Scientist: A proline sits in a loop between two helices of our target, a bacterial ArsR family transcriptional regulator, beside a surface rich in leucines.

The target sequence is: MSPRKFFHPDVSELTLHRILFALSDPTRLAVVLDLLKDGERASGDLLAESVPRSTMTHHLKILREAGVTRTRPEGMRCLISLRREDVDARFPGLLDAIMAHGGAEASAP

The starting nanobody, numbered sequentially along its chain, is: EVQLVESGGGLVQPGGSLRLSCAASGFTSSHIVMGWFRQAPGQEREFVALIILVFGVGDYSDSARGRFTISRDNAKNTVYLQMNSLKPEDTGVYFCAAIGFSRGSIPHLIRYWGQGTQVTVSS

Predicted starting complex, target first:
């Protein structure tokens, strides 16, 4: 077989409640906030000091299957990015609100 | 504290209509989505409709699409669910939900629930 195959739902299959469920976990939200700021990242580099690799693989699967992220195999590693254009097309304002409120809420007194 | 107050439930005949309201209070500025879930006796709570408050973009379950319309009035911090062409299988307790960010050092999305309002569709 060629490189590892990862399931990604079509844009038409994206639903708001599944995306929000995928973001309900603090680790998954932290991954998304990281990708919003830094773009594409190797899976081994995401929150590497904070989260064991097997736990991260599980979280990345949840994000991918909800349609929030894209996994692109590259040699022996996997690159993770947001499906920002797809999510913005279906749910305008959602990712912007997450970016704005995630940062502001963390610094609130 | 966050409070969600539902109203508009009741008894209606098949084919009838109801409009549910959910007023939110105690939120600062961090809630981003509101909407409705429902639960029939012996069943799990299921998604009905959600709306992104800033842009007014809604999404619906397959069973709701075409019959139900979610809308919001941001000035009143209220969302509405217009339910038309009601069927007996729509019977259940309808819970308002609001989704926003937690306060604290590790932000995440928290779902807040109302107490629920009964909708009964029967002759």
């Amino acid at each position: 077989m060629s490189p590892r195959k990862f399931f990604h739902p079509d844009v038409s299959e994206l639903t708001l409640h599944r995306i929000l469920f995928a973001l309900s976990d603090p680790t998954r939200l932290a991954v998304v906030l990281d990708l919003l700021k830094d773009g594409e990242r190797a899976s081994g580099d995401l929150l590497a000091e904070s989260v064991p690799r097997s736990t991260m693989t599980h979280h990345l699967k949840i994000l991918r299957e909800a349609g929030v992220t894209r996994t692109r195999p590259e040699g022996m590693r996997c690159l993770i990015s947001l499906r920002r254009e797809d999510v913005d097309a279906r749910f305008p304002g959602l990712l912007d609100a997450i970016m704005a409120h995630g940062g502001a809420e963390a610094s609130a007194p | 504290e966050v409070q969600l107050v539902e109203s508009g439930g009741g008894l209606v005949q098949p084919g009838g209509s109801l409009r549910l309201s959910c007023a939110a209070s105690g939120f600062t500025s961090s809630h981003i989505v509101m909407g409705w879930f429902r639960q029939a006796p012996g069943q799990e709570r299921e998604f009905v409709a959600l709306i992104i408050l800033v842009f007014g973009v809604g999404d619906y379950s397959d069973s709701a699409r075409g019959r139900f319309t979610i809308s919001r009035d941001n000035a009143k911090n209220t969302v509405y669910l217009q339910m038309n062409s009601l069927k007996p299988e729509d019977t259940g307790v309808y819970f308002c939900a609001a989704i926003g960010f937690s306060r604290g050092s590790i932000p995440h999305l928290i779902r807040y629930w109302g107490q629920g309002t009964q909708v009964t569709v029967s002759s």

How do they meet?

Colleague: That proline, Pro92, lies against the nanobody's CDR2, which also covers target Leu16 and Phe91. CDR3 rests on helical target residues including Leu20, Leu23 and Leu29, while CDR1 reaches target His101. All structures and binding outcomes here are computed predictions, not experimental measurements.

Scientist: What does the nanobody mutant Phe101Tyr/Arg103Ser do?

Colleague: It scores below the start. In CDR3, Phe101 nestles against target Leu29, Ile98, His101 and Gly102, while Arg103 grazes target Glu105. A hydroxyl may suit that largely nonpolar patch poorly, but the mutant has no reliable pose to confirm it.

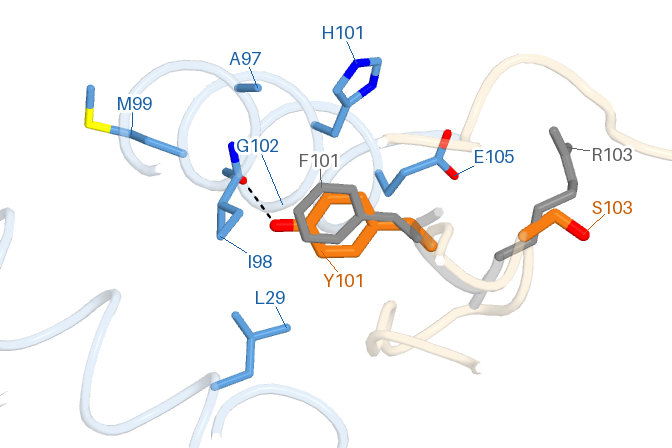
Phe101Tyr/Arg103Ser, with old side chains gray, new ones orange, and target residues including Leu29, Ile98 and Glu105 blue. In every panel, a dashed line is a polar contact in that particular model; the text follows the consensus of the predictions, so the two can differ.

Scientist: And Ser30Tyr/His108Val?

Colleague: Predicted binding is weaker. Ser30 in CDR1 only brushes target His101, and His108 in CDR3 leans on target Pro26. The mutant's placement is uncertain, so neither substitution can be singled out.

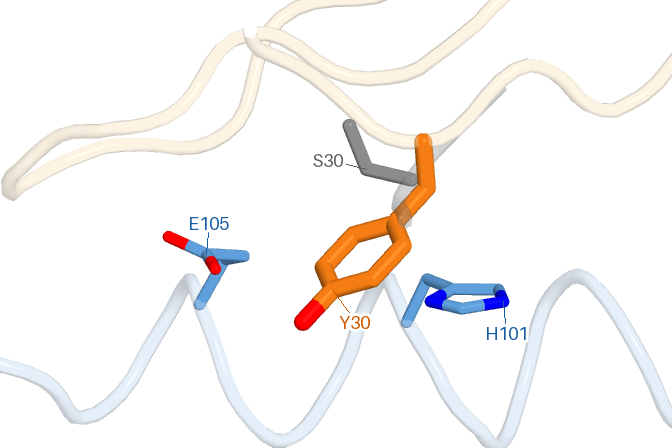
Ser30Tyr beside target His101 and Glu105.

Scientist: What about Ile32Val/Phe101Tyr?

Colleague: That also scores below the start, with no dependable pose. Valine shortens a CDR1 side chain that scarcely reaches target Leu94, Ala97, Ile98 and His101. Tyr101 appears in a second losing pair, which casts suspicion on it without isolating it.

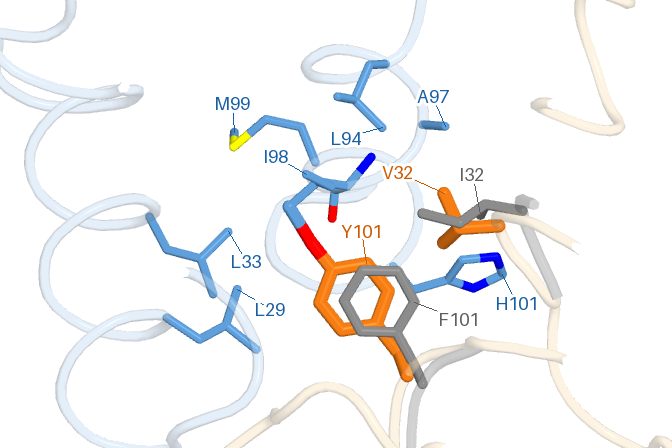
Ile32Val/Phe101Tyr near target Leu29, Leu94 and Ile98.

Scientist: Same positions, Ile32Leu/Phe101His?

Colleague: Predicted affinity is lower. Leucine rebranches the CDR1 side chain, and histidine offers target Leu29 and Ile98 a smaller, more polar ring. The new contacts are unresolved, but a preference for a nonpolar ring would fit the results for both histidine and tyrosine.

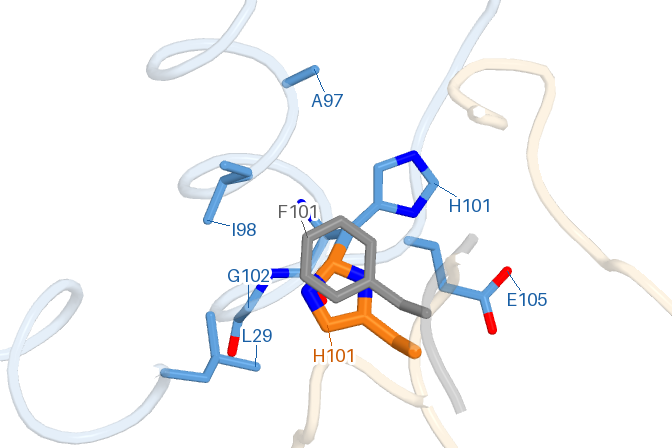
Binder Phe101His with target Leu29, Ile98 and His101.

Scientist: How does Asp59Lys/Leu109Val fare?

Colleague: It scores below the start, which remains the current lead. Asp59 in CDR2 hydrogen-bonds to the backbone of target Leu16 and touches Phe91, while Leu109 in CDR3 meets target Leu23. Lysine's side chain cannot accept that bond and valine has less reach, plausible costs, though no pose is trustworthy.

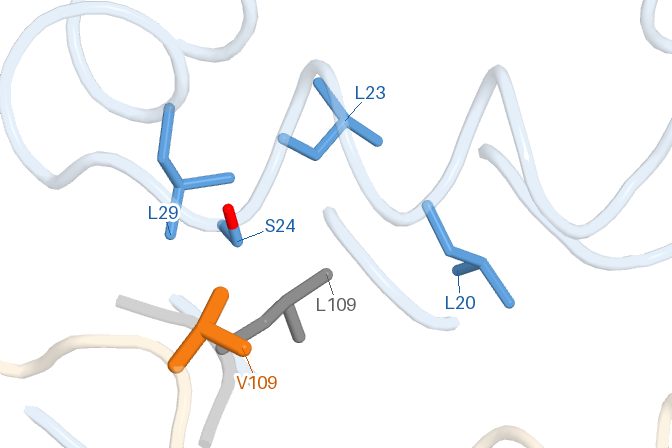
Leu109Val laid onto the earlier pose, near target Leu20, Leu23 and Leu29.

Scientist: And Gly100Ala/His108Arg?

Colleague: Predicted binding is stronger, making this the current lead. Arg108 rests on target Pro26 as histidine did, and position 100 still has no steady target contact. Nearby, binder Pro107 gains a contact with target Leu33. Alanine might restrict CDR3 usefully, but either substitution could be responsible.

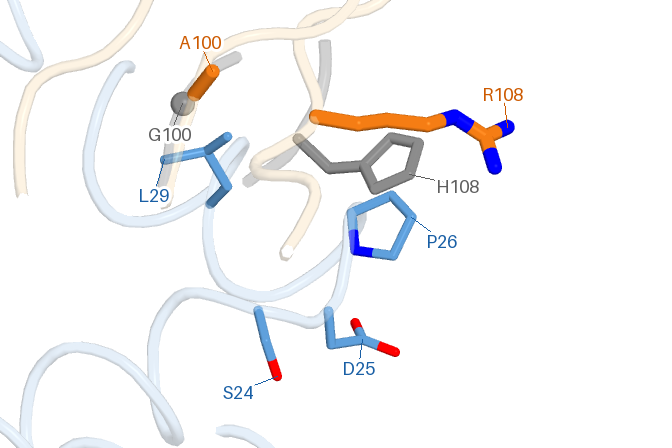
Gly100Ala/His108Arg with target Asp25, Pro26 and Leu29.

Scientist: On that background, Ile52Phe/Pro107Asn?

Colleague: It scores far below the current lead and cannot be placed reliably. Ile52 in CDR2 fits against target Leu16 and Phe91, where a ring may be too bulky. Asparagine also replaces the proline lying on target Leu33 and Gly102 with something polar and more flexible.

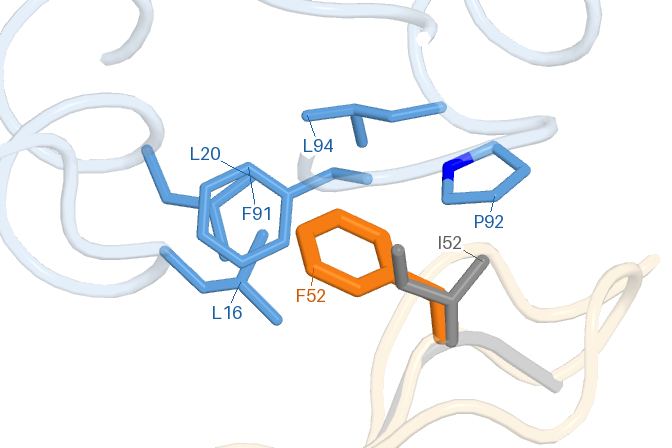
Ile52Phe superimposed on the earlier pose, beside target Leu16, Phe91 and Leu94.

Scientist: What happens with Ser102Arg/Ser105Pro?

Colleague: Predicted affinity is higher, and both substitutions are carried forward. Neither CDR3 position touches the target steadily, before or after. Elsewhere, binder Val54 picks up target Gly93, and binder Phe101 regains target Leu29. Proline may stiffen the loop, but the contacts offer no direct explanation.

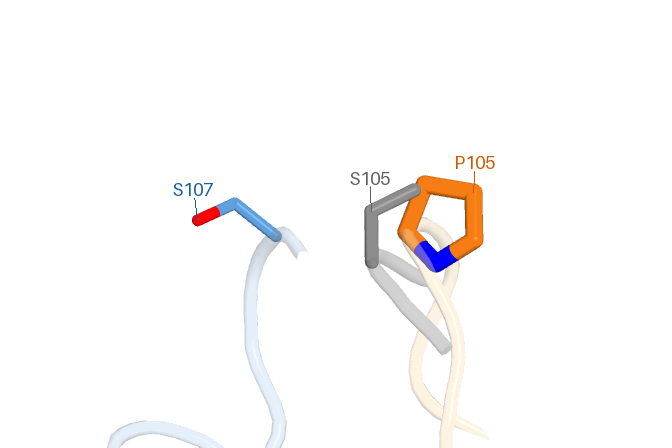
Ser105Pro with target Ser107.

Scientist: And Asp59Leu/Leu109Gln?

Colleague: Predicted binding is much weaker. In the current lead, Asp59 adds a salt bridge with target Arg90 to its backbone bond, and Leu109 touches target Leu23 and Leu29. The new pose is uncertain, but both sites seem mismatched: leucine cannot make those polar bonds, and glutamine brings an amide to hydrocarbon.

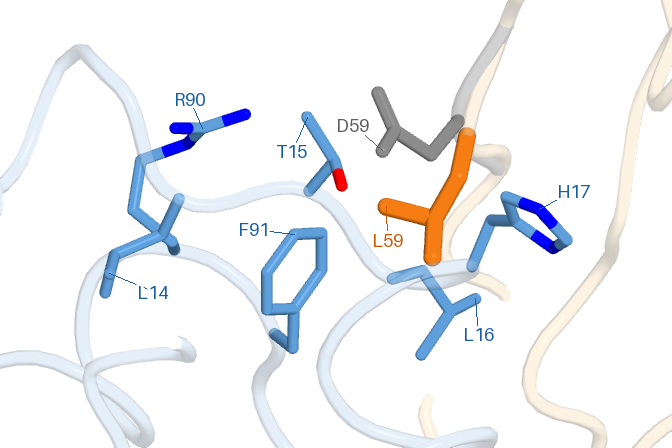
Asp59Leu laid onto the earlier pose, near target Leu16, Arg90 and Phe91.

Scientist: What of Val57Ala/Arg103Gln?

Colleague: It scores below the current lead. Alanine keeps valine's CDR2 contact with target Pro92, though with less surface to offer, and glutamine loses arginine's contact with target Glu105. Reduced packing or the missing positive charge could account for it.

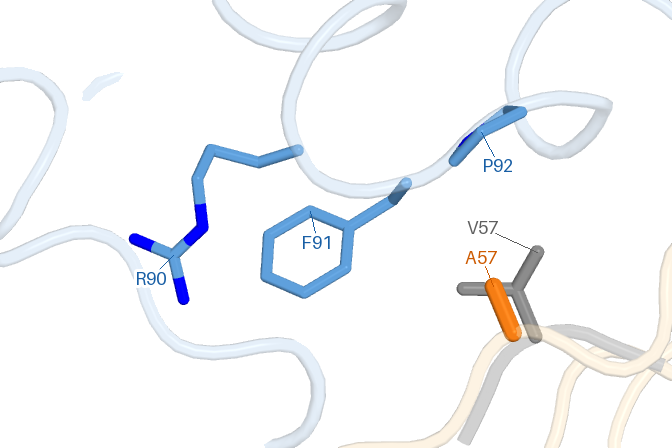
Val57Ala beside target Arg90, Phe91 and Pro92.

Scientist: How about Ser30Trp/Pro107Trp?

Colleague: Predicted affinity is far lower, and no convincing pose emerges. Ser30 only skims target His101, whereas Pro107 sits on target Leu33. Tryptophan may crowd either spot, and removing proline could reshape CDR3.

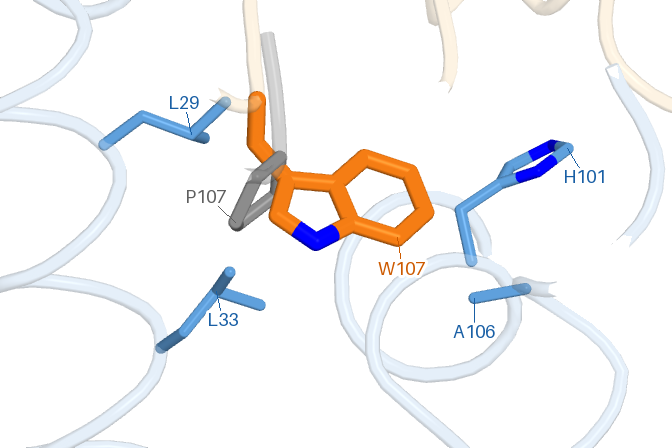
Pro107Trp near target Leu29 and Leu33.

Scientist: And Ile32Leu/Asp59Phe?

Colleague: This mutant scores far below the current lead, where Ile32 contacts target Ala97. Its own contacts are unclear, but phenylalanine can reproduce neither Asp59's hydrogen bond to target Leu16 nor its salt bridge to Arg90, a likely cost.

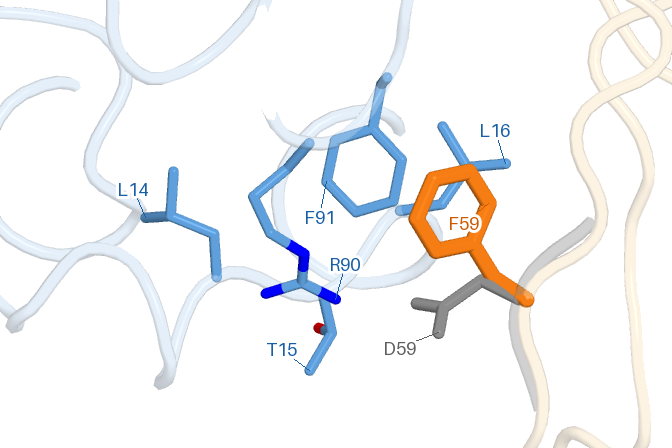
Asp59Phe overlaid on the earlier pose, with target Leu16, Arg90 and Phe91.

Scientist: What does Phe55Asp/Val57Tyr give?

Colleague: Much weaker predicted binding. Tyr57 keeps valine's contact with target Pro92, adds Arg90 and Phe91, and hydrogen-bonds to Arg90. Yet Asp55 hardly reaches target Pro92 and Gly93, which phenylalanine covered. An unpartnered charge there may be costly, or tyrosine may displace CDR2. Extra contacts alone guarantee nothing.

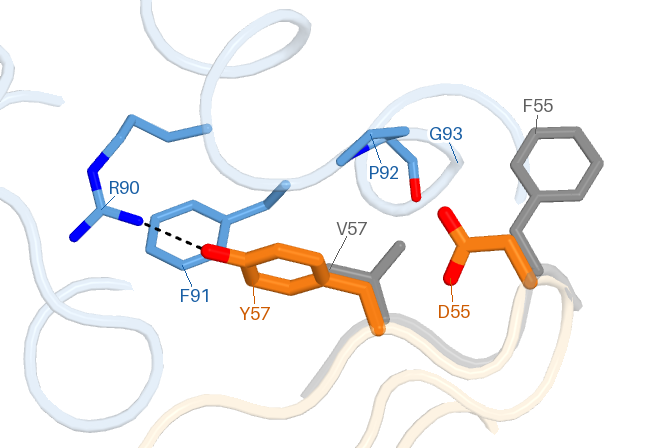
Phe55Asp/Val57Tyr along target Arg90, Phe91, Pro92 and Gly93.

Scientist: And Phe101Arg/Leu109Glu?

Colleague: Predicted affinity is much lower. Both original side chains touch target Leu29, with Phe101 also on target Ile98 and Leu109 on target Leu23. The mutant's arrangement is unresolved, but burying charges there would probably cost them their hydration with little in return.

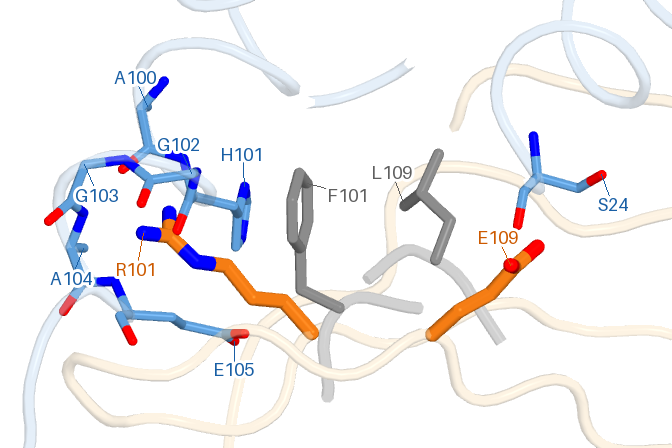
Phe101Arg/Leu109Glu laid onto the earlier pose, near target Ser24, His101 and Glu105.

Scientist: How does Leu50Tyr/Arg102Lys compare?

Colleague: It scores far below the current lead, without a credible pose. Leu50 in CDR2 presses against target Leu16 and His17, while Arg102 has no stable partner on the target. Since lysine preserves the charge, crowding by tyrosine seems the likelier cause.

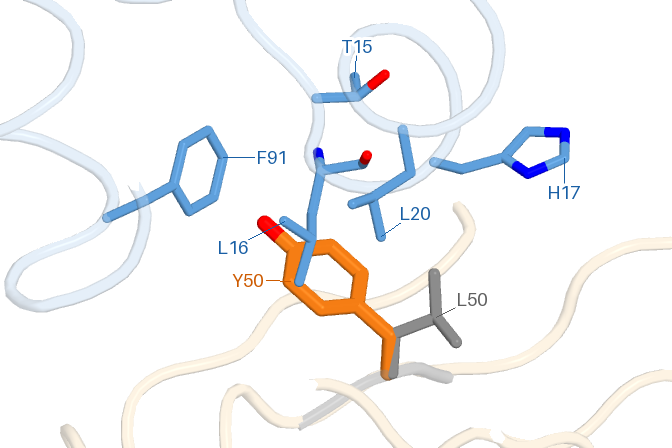
Leu50Tyr superimposed on the earlier pose, beside target Leu16 and His17.

Scientist: What about Val54Ala/Phe55Ser?

Colleague: Predicted binding is stronger, and this becomes the current lead. Ala54 only brushes target Gly93, where valine packed. Ser55 gives up phenylalanine's Gly93 contact but stays against target Pro92 and hydrogen-bonds to its backbone. A small, neutral donor may suit that loop, a role aspartate could not fill, though alanine's share is unknown.

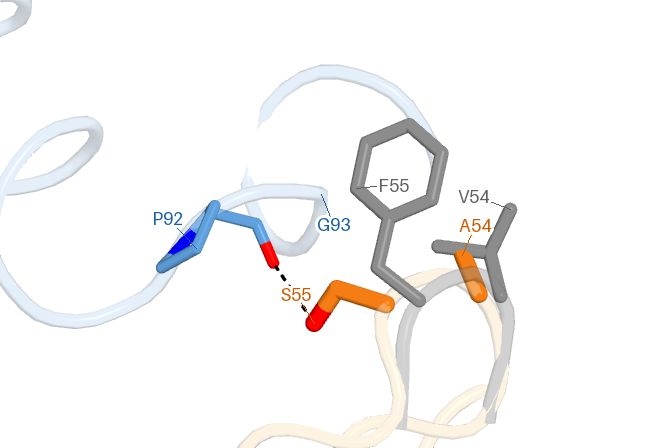
Val54Ala/Phe55Ser beside target Pro92 and Gly93.

Scientist: And Ser55Tyr/Asp59Ser?

Colleague: Predicted affinity is far lower. Tyr55 covers target Pro92 and Gly93 but loses the backbone hydrogen bond. Ser59 still touches target Leu16, yet loses both the bond to its backbone and the Phe91 contact. Giving up these polar anchors probably explains the drop.

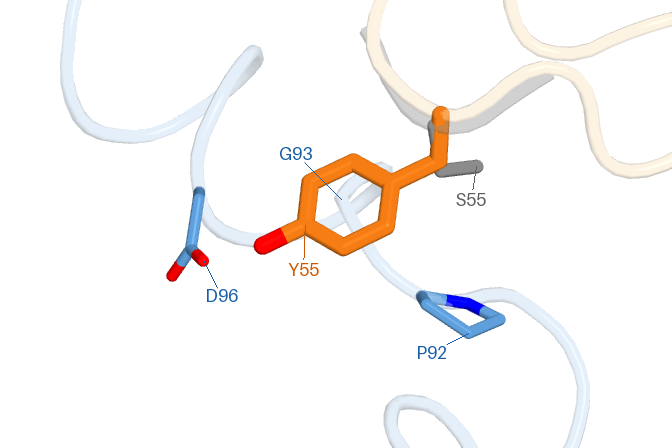
Ser55Tyr with target Pro92, Gly93 and Asp96.

Scientist: Which design is best overall?

Colleague: The one carrying Val54Ala/Phe55Ser/Gly100Ala/Ser102Arg/Ser105Pro/His108Arg. It scores far above the start, and its interface is predicted with confidence.

Its sequence is: EVQLVESGGGLVQPGGSLRLSCAASGFTSSHIVMGWFRQAPGQEREFVALIILASGVGDYSDSARGRFTISRDNAKNTVYLQMNSLKPEDTGVYFCAAIAFRRGPIPRLIRYWGQGTQVTVSS

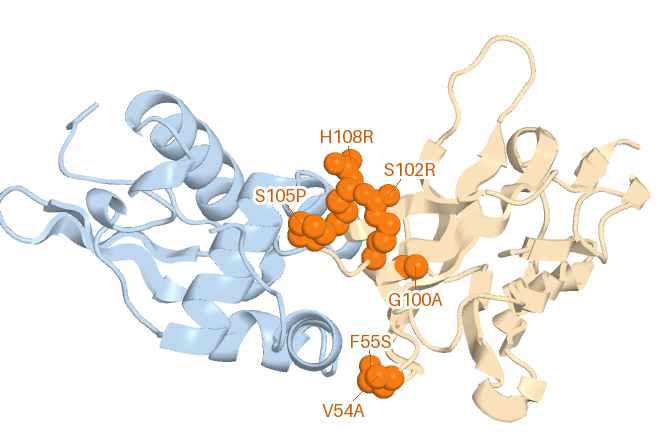
The whole final complex, with the target pale blue, the binder pale orange, and side chains that differ from the start as orange spheres.

Scientist: So what does this target want from a binder?

Colleague: The predictions favor nonpolar side chains on its helices: binder Phe101, Pro107 and Leu109 over the patch formed by target Leu23, Leu29 and Leu33, and binder Leu50 and Ile52 around target Leu16. Binder Val33 and Ile99 cover target Leu20, and framework Phe47 meets target His17, though no mutant tests them.

They also favor compact polar groups aimed at the target's backbone, Asp59 toward Leu16 and Ser55 toward Pro92, with binder Val57 packing alongside. In CDR3, they favor Arg108 on target Pro26, together with binder Ala100, Arg102 and Pro105, which may act through loop shape.

They disfavor polar or charged replacements at binder positions 101 and 109, bulky aromatics at 50, 52 and 107, and giving up Asp59. Because every mutant pairs two substitutions, each single-position preference remains an inference.